Mutations in a minibinder against the flagellar FliJ protein

The target was the flagellar FliJ protein from Lactobacillales.

Target sequence: MDEMRQRKENLSSEMKQIKIEAKENAVRKDEFLEFSKQSQLFLEEMTVYLKKSRDSKRVENLMEEQKQLNQIVKKQLTDIENELEFKRKKLLLEKEEFDRLHHKKEDLNEH

Starting binder sequence: MADILEEQLEKIKKALEEGEDSGEEIEEKAKKVDKKLAEIMRKGDLSPDAMFEIAEIRQLILEILLKALKQ

Predicted starting complex, target first:
């Protein structure tokens, strides 16, 4: 009986933690996408401003390097997002099975 | 002004490279630097040298974010 209550509380706590982590990662991803957009716009402006200068090749190299870094960071944030969704799905299945089994037992024991 | 931001980012980079505080603390510091950088860009009158410094600082921020995420 105390074990059943403890497990129910643990499942509830894990669900709350997953929701917090997912919200934090969503904010992080949104902030990164805005940063990436502003950084790309700035590099495009530099390309126009420095088009005929000796520095144009240097800007092109920066754009390519930052595109690669942006893709890697976006992939990592997406991987984290997918991992949290997988964990959320697993916890929901565990909660559904717990509720199904213990709803029947609770009706018998607590009456 | 750019010298001050560059100094701040160098301190953040050293802290990350030396494996010190949590990635969340480093990530928050990098966001504060980018906010200051955005203010500088909004004011305008950037020389080519200042433009490259800003772009390179943002590349350093990307490297810092990537290290924090791989943690």
């Amino acid at each position: 009986m105390d074990e059943m209550r403890q497990r129910k509380e643990n499942l509830s706590s894990e669900m709350k933690q997953i929701k917090i982590e997912a919200k934090e990662n969503a904010v992080r991803k949104d902030e990164f996408l805005e940063f990436s957009k502003q950084s790309q716009l700035f590099l495009e402006e530099m390309t126009v401003y420095l088009k005929k200068s000796r520095d144009s090749k240097r800007v092109e190299n920066l754009m390519e390097e930052q595109k690669q870094l942006n893709q890697i960071v976006k992939k990592q944030l997406t991987d984290i997002e997918n991992e949290l969704e997988f964990k959320r799905k697993k916890l929901l299945l565990e909660k559904e099975e717990f509720d199904r089994l213990h709803h029947k037992k609770e009706d018998l024991n607590e009456h | 002004m750019a010298d001050i931001l560059e100094e701040q980012l160098e301190k953040i980079k050293k802290a990350l490279e030396e494996g010190e505080d949590s990635g969340e603390e480093i990530e928050e510091k990098a966001k504060k630097v980018d906010k200051k950088l955005a203010e500088i860009m909004r004011k305008g009158d950037l020389s080519p040298d200042a433009m490259f410094e800003i772009a390179e600082i943002r590349q350093l921020i990307l490297e810092i974010l990537l290290k924090a995420l791989k943690q």

All structures and binding outcomes described here were computed predictions, and none was measured.

The first step changed binder Leu65 to Gly and Leu69 to Trp, both in helix 3, and was predicted to be severely damaging. Leu65 had only grazed target Phe32, while Leu69 had rested against target Arg28, Gln76 and Leu77. The variant could not be placed reliably on the target. Glycine may have destabilized the helix, or tryptophan may have been too bulky, but the two effects could not be separated.

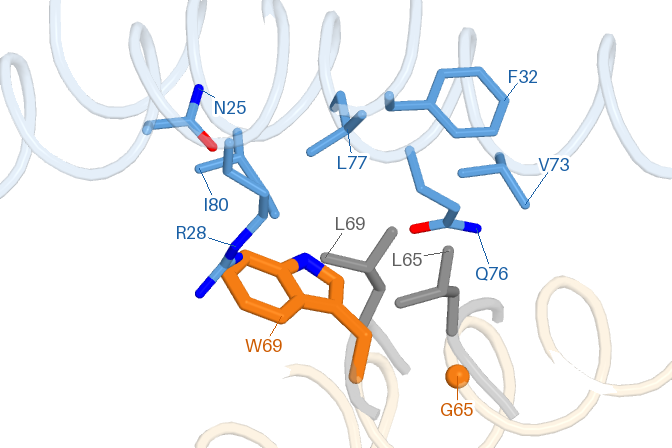
Binder Leu69 to Trp and Leu65 to Gly, overlaid on the earlier pose near target Arg28, Phe32, Gln76 and Leu77, with old side chains gray, new ones orange and target residues blue. Throughout, dashed lines are the polar contacts of just the one model drawn; the text goes by what most predictions agree on, which may be fewer bonds.

Mutating binder Phe52 to Tyr in helix 3 was also predicted to be highly damaging. Phenylalanine had nestled among target Met46, Leu50, Asp55, Arg58, Val59 and Leu62, whereas tyrosine kept only Met46, Arg58 and Leu62. This largely nonpolar pocket probably had difficulty accommodating the added hydroxyl.

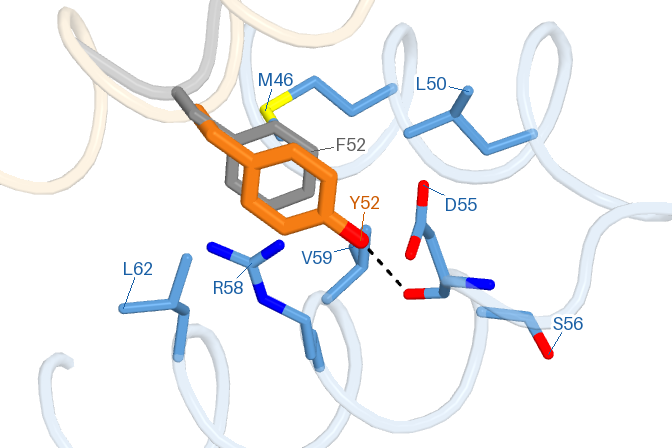
Binder Phe52 to Tyr, with target Met46, Leu50, Arg58, Val59 and Leu62.

Binder Phe52 to Trp came next, with a damaging predicted effect, though a smaller one. Tryptophan retained the pocket contacts except target Leu62, which binder Gln59 picked up, and binder Pro48 exchanged target Leu50 for Tyr49. Both replacements were larger than phenylalanine, suggesting a pocket with little spare room.

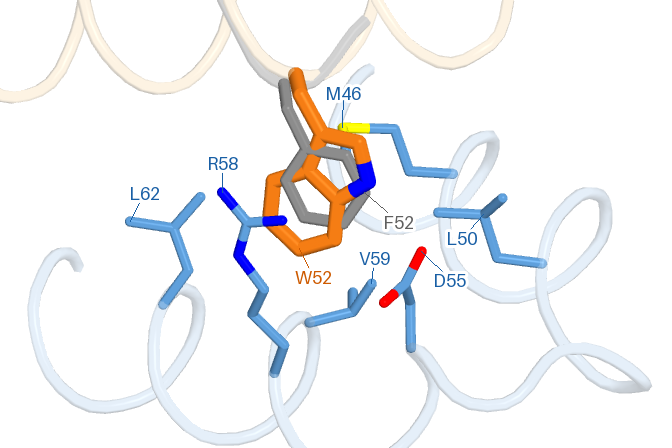
Binder Phe52 to Trp, among target Met46, Leu50, Asp55, Arg58, Val59 and Leu62.

At the start of helix 3, binder Pro48 to Tyr was predicted to be damaging. Both residues lay against target Leu50, so the contacts did not explain the result. Proline often suits the first turn of a helix, and that benefit may have been lost.

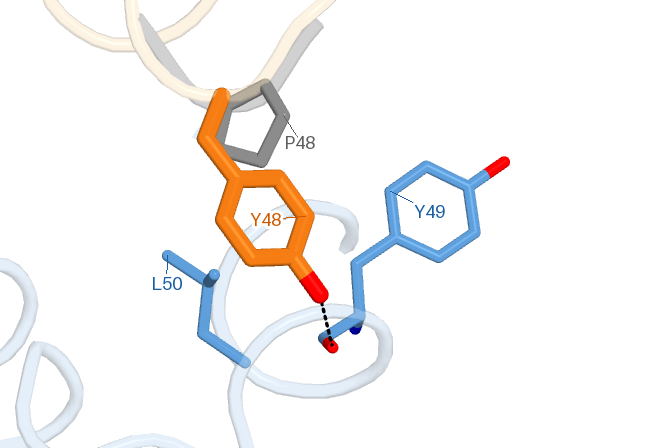
Binder Pro48 to Tyr, beside target Tyr49 and Leu50.

Pairing binder Met51 to Phe with Leu66 to Trp, both in helix 3, was severely damaging in the prediction. Met51 had touched target Phe42, Met46 and Tyr49, and Leu66 had touched target Ile72 and Val73. No dependable binding arrangement emerged for the variant. Either rigid ring could have crowded a surface that a more adaptable side chain had fitted.

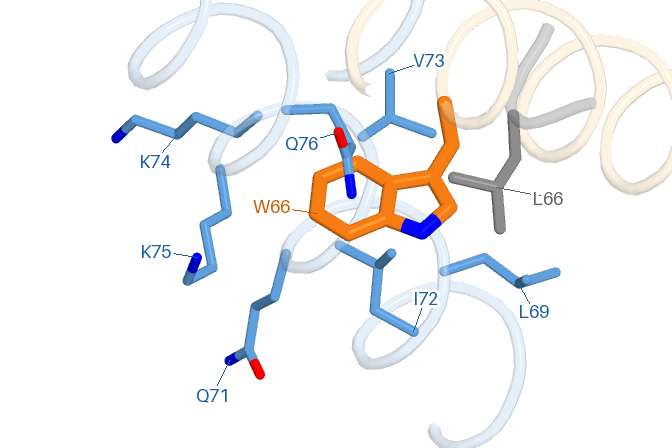
Binder Leu66 to Trp, overlaid on the earlier pose near target Leu69, Ile72 and Val73.

The next step combined binder Met41 to Arg in helix 2 with Leu62 to Tyr in helix 3, and was predicted to be strongly damaging. Met41 had contacted target Phe42, while binder Leu62 had sat among target Phe32, Phe35, Gln66, Leu69 and Asn70. The binder's placement became uncertain. A charge at a hydrophobic contact and a larger ring at an enclosed position were both plausible causes.

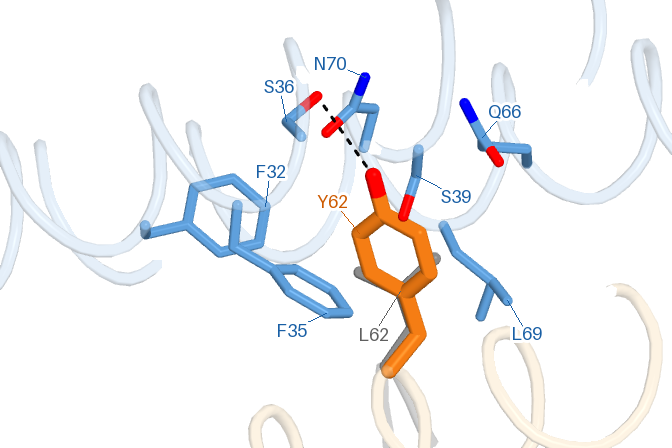
Binder Leu62 to Tyr, with target Phe32, Phe35, Gln66, Leu69 and Asn70.

Binder Leu69 to Phe was predicted to be tolerated, with no clear change, so the starting design remained the running best. The ring kept target Arg28 and Leu77 and traded Gln76 for Val73, while binder Leu65 settled against target Phe32. This position evidently had room for an aromatic side chain but gained little from it.

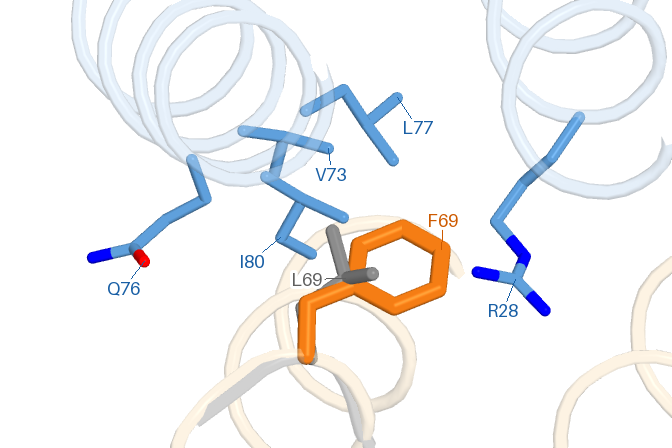
Binder Leu69 to Phe, near target Arg28, Val73, Gln76 and Leu77.

Binder Leu46 to Tyr, in the loop before helix 3, and Arg58 to Gln, within that helix, were together predicted to be damaging. Tyrosine preserved the loop's contact with target Phe42. Glutamine kept target Ser39 but lost Phe35, and binder Leu69 lost target Gln76. The longer arginine may have covered the Phe35 ring better, although neither mutation was tested alone.

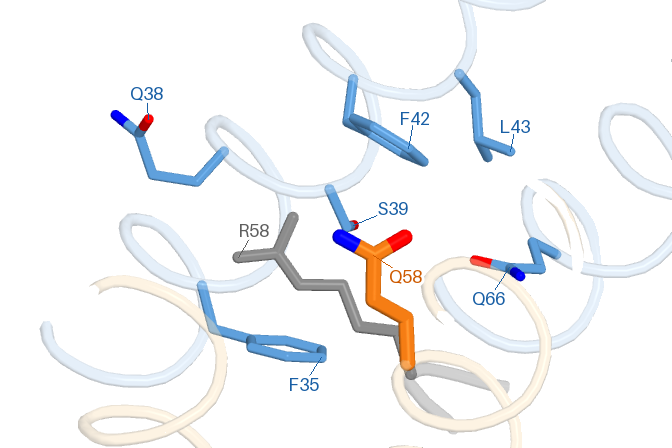
Binder Arg58 to Gln, with target Phe35, Ser39 and Phe42.

For binder Ile54 to Phe with Leu69 to Met, both in helix 3, the predicted effect was again damaging. The binder adopted a different pose. Position 54 left target Phe42 and only brushed target Leu69, while position 69 moved from target Arg28, Gln76 and Leu77 to Met46, Tyr49 and Leu50. The pair apparently fitted the original arrangement less well, though the responsible mutation was not identified.

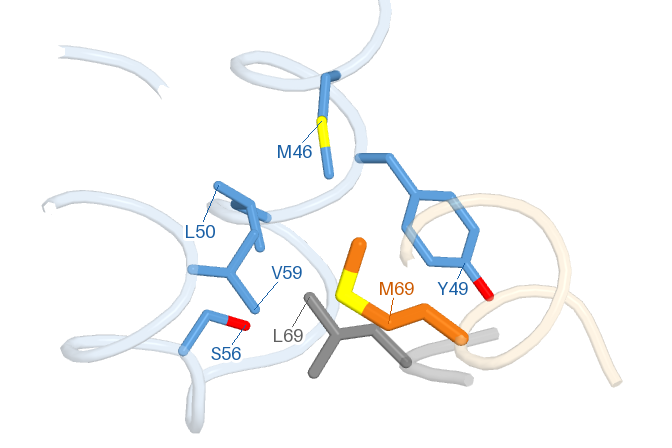
Binder Leu69 to Met, with the old binder overlaid on the new pose near target Met46, Tyr49 and Leu50.

Changing binder Leu65 to Tyr was predicted to be advantageous, and this variant became the running best. Where leucine had scarcely reached target Phe32, tyrosine packed against both Phe32 and Val73. The longer aromatic side chain probably filled an underused hydrophobic space, which the glycine tried earlier could not have done.

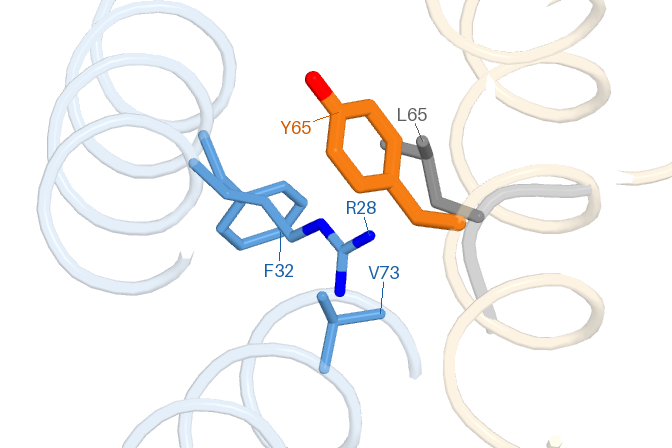
Binder Leu65 to Tyr, with target Arg28, Phe32 and Val73.

With Tyr65 carried forward, binder Glu27 to Asp in helix 2 was predicted to be severely damaging. Aspartate kept both the packing and the salt bridge with target Arg28, but binder Leu46 lost target Phe42. Reaching the arginine with a shorter side chain may have pulled the binder out of alignment, although the contacts did not fully explain so large an effect.

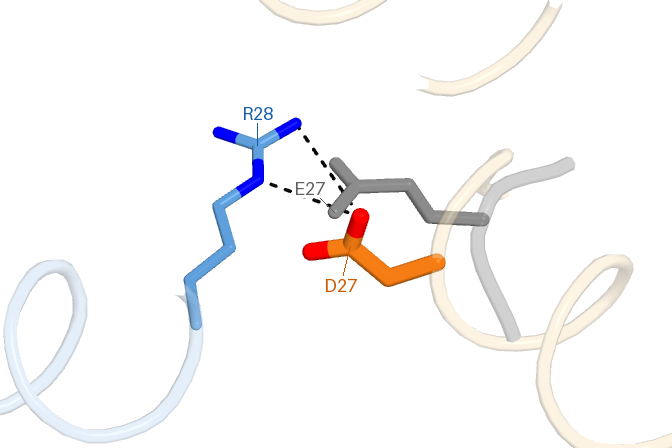
Binder Glu27 to Asp, beside target Arg28.

Binder Glu27 to Asp was then combined with Tyr65 to Phe, and the prediction was again strongly damaging. Asp27 retained only its salt bridge to target Arg28, and Phe65 touched target Phe35 in place of Phe32 and Val73. Binder Ala55 lost its backbone hydrogen bond to target Gln66, and binder Leu62 lost target Asn70. Because Asp27 alone had been so costly, this step did not establish the value of the tyrosine hydroxyl.

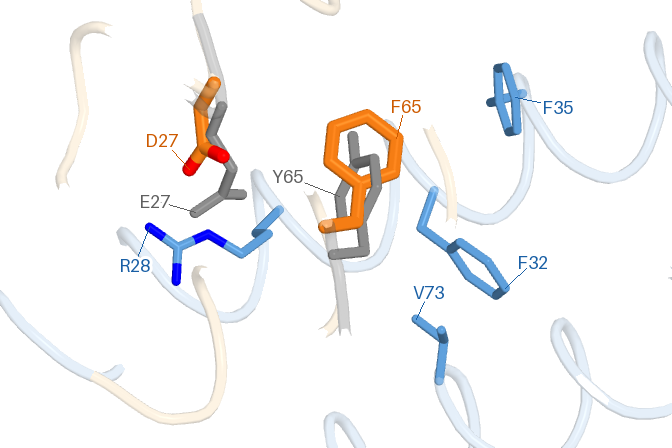
Binder Tyr65 to Phe and Glu27 to Asp, with target Arg28, Phe32, Phe35 and Val73.

Binder Met41 to Ile in helix 2, together with Lys70 to Ser at the end of helix 3, was predicted to be advantageous, and both mutations entered the running best. Isoleucine maintained the contact with target Phe42. Serine lightly touched target Gln76, where lysine had made no lasting contact. A less flexible hydrophobic side chain or a smaller residue near the terminus might have helped, but the contacts changed little and neither mutation could be credited alone.

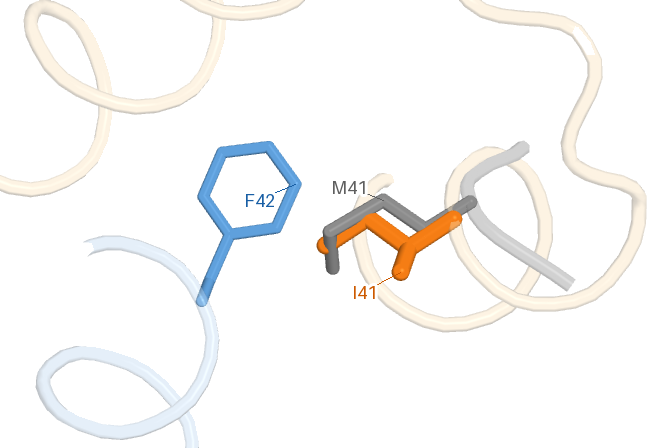
Binder Met41 to Ile, beside target Phe42.

In helix 1, binder Glu7 to Lys was predicted to be tolerated, making essentially no difference, and was not retained. Neither residue engaged the target consistently, which probably explained why reversing the charge mattered so little.

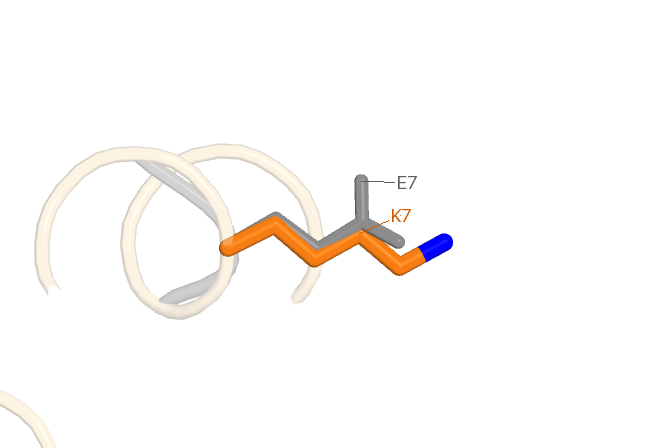
Binder Glu7 to Lys, with no target residue near enough to be drawn.

Binder Leu66 to Phe was likewise tolerated in the prediction, a neutral result that left the running best unchanged. The ring kept target Ile72 and exchanged Val73 for target Leu69. Binder Pro48 gained target Tyr49, and binder Ala55 gained target Met46. Binder Gln59 formed a hydrogen bond to target Gln66 but stopped packing against it and target Leu69. These gains and losses appeared to cancel.

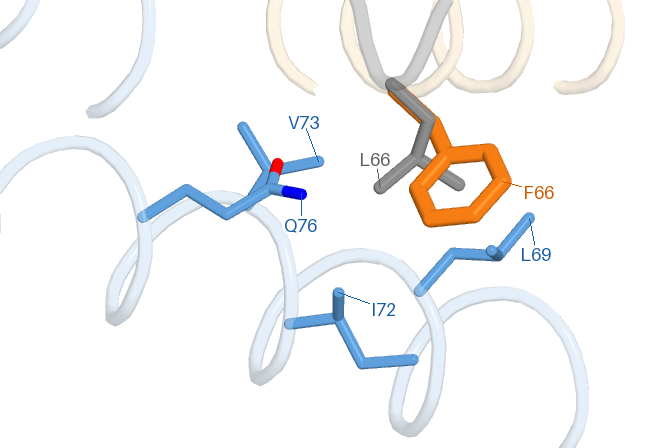
Binder Leu66 to Phe, with target Leu69, Ile72, Val73 and Gln76.

When binder Arg58 to His accompanied Leu66 to Phe, the pair was predicted to be damaging. The pose shifted: position 58 left target Phe35 and Ser39 for target Leu62, Glu65, Gln66 and Leu69, hydrogen bonding to Glu65 and Gln66. Binder Phe66 moved to target Phe42, Met46 and Tyr49, while binder Gln59 lost target Leu69 and binder Tyr65 lost target Val73. Since Phe66 alone had been neutral, histidine was the likely cause, by itself or in combination.

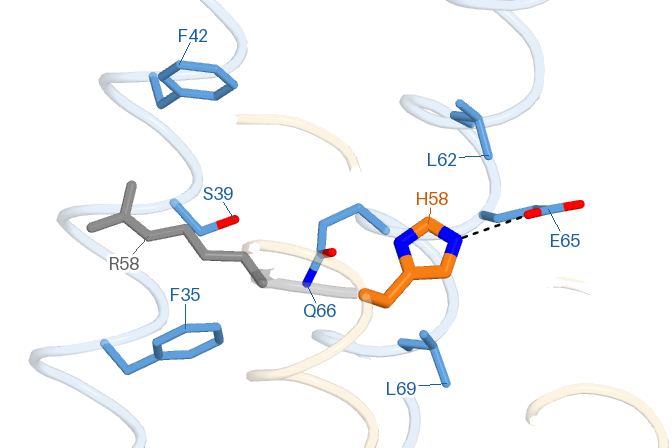
Binder Arg58 to His, with target Phe35, Ser39, Leu62, Glu65, Gln66 and Leu69.

The best design overall carried Met41 to Ile, Leu65 to Tyr and Lys70 to Ser. It was predicted to be far better than the starting design, and its interface was modelled with confidence.

Final binder sequence: MADILEEQLEKIKKALEEGEDSGEEIEEKAKKVDKKLAEIIRKGDLSPDAMFEIAEIRQLILEIYLKALSQ

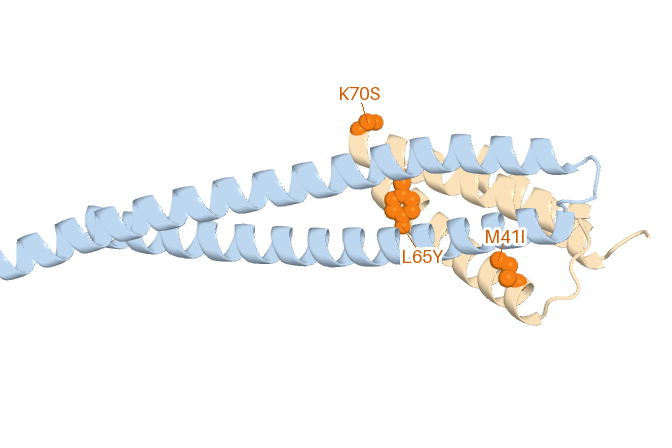
The whole final complex, with the target pale blue, the binder pale orange and the side chains that differ from the start as orange spheres.

Taken together, the predictions favored a binder that laid a largely hydrophobic face of helix 3 along the target's helices. Binder Phe52 filled the pocket around target Met46, Leu50 and Val59, with binder Pro48 at its edge. Binder Ile41, Leu46, Met51 and Ile54 surrounded target Phe42 with nonpolar, nonaromatic side chains, while binder Arg58, Ile61 and Leu62 covered target Phe35. Tyrosine at binder position 65, reaching target Phe32 and Val73, gave the only gain traced to a single mutation. Binder positions 66 and 69 each accepted leucine or phenylalanine. Around this core, binder Glu27, Lys31 and Glu56 formed salt bridges with target Arg28, Glu31 and Arg58, respectively, and binder Gln59 and the Ala55 backbone supplied hydrogen bonds.

The predictions disfavored enlarging binder Phe52, replacing Pro48 with tyrosine and shortening Glu27, even when its salt bridge survived. Evidence from paired mutations alone also suggested caution with a charge at binder position 41, a shorter residue at 58, glycine at 65, aromatic rings at 46, 51, 54 or 62, and tryptophan at 66 or 69.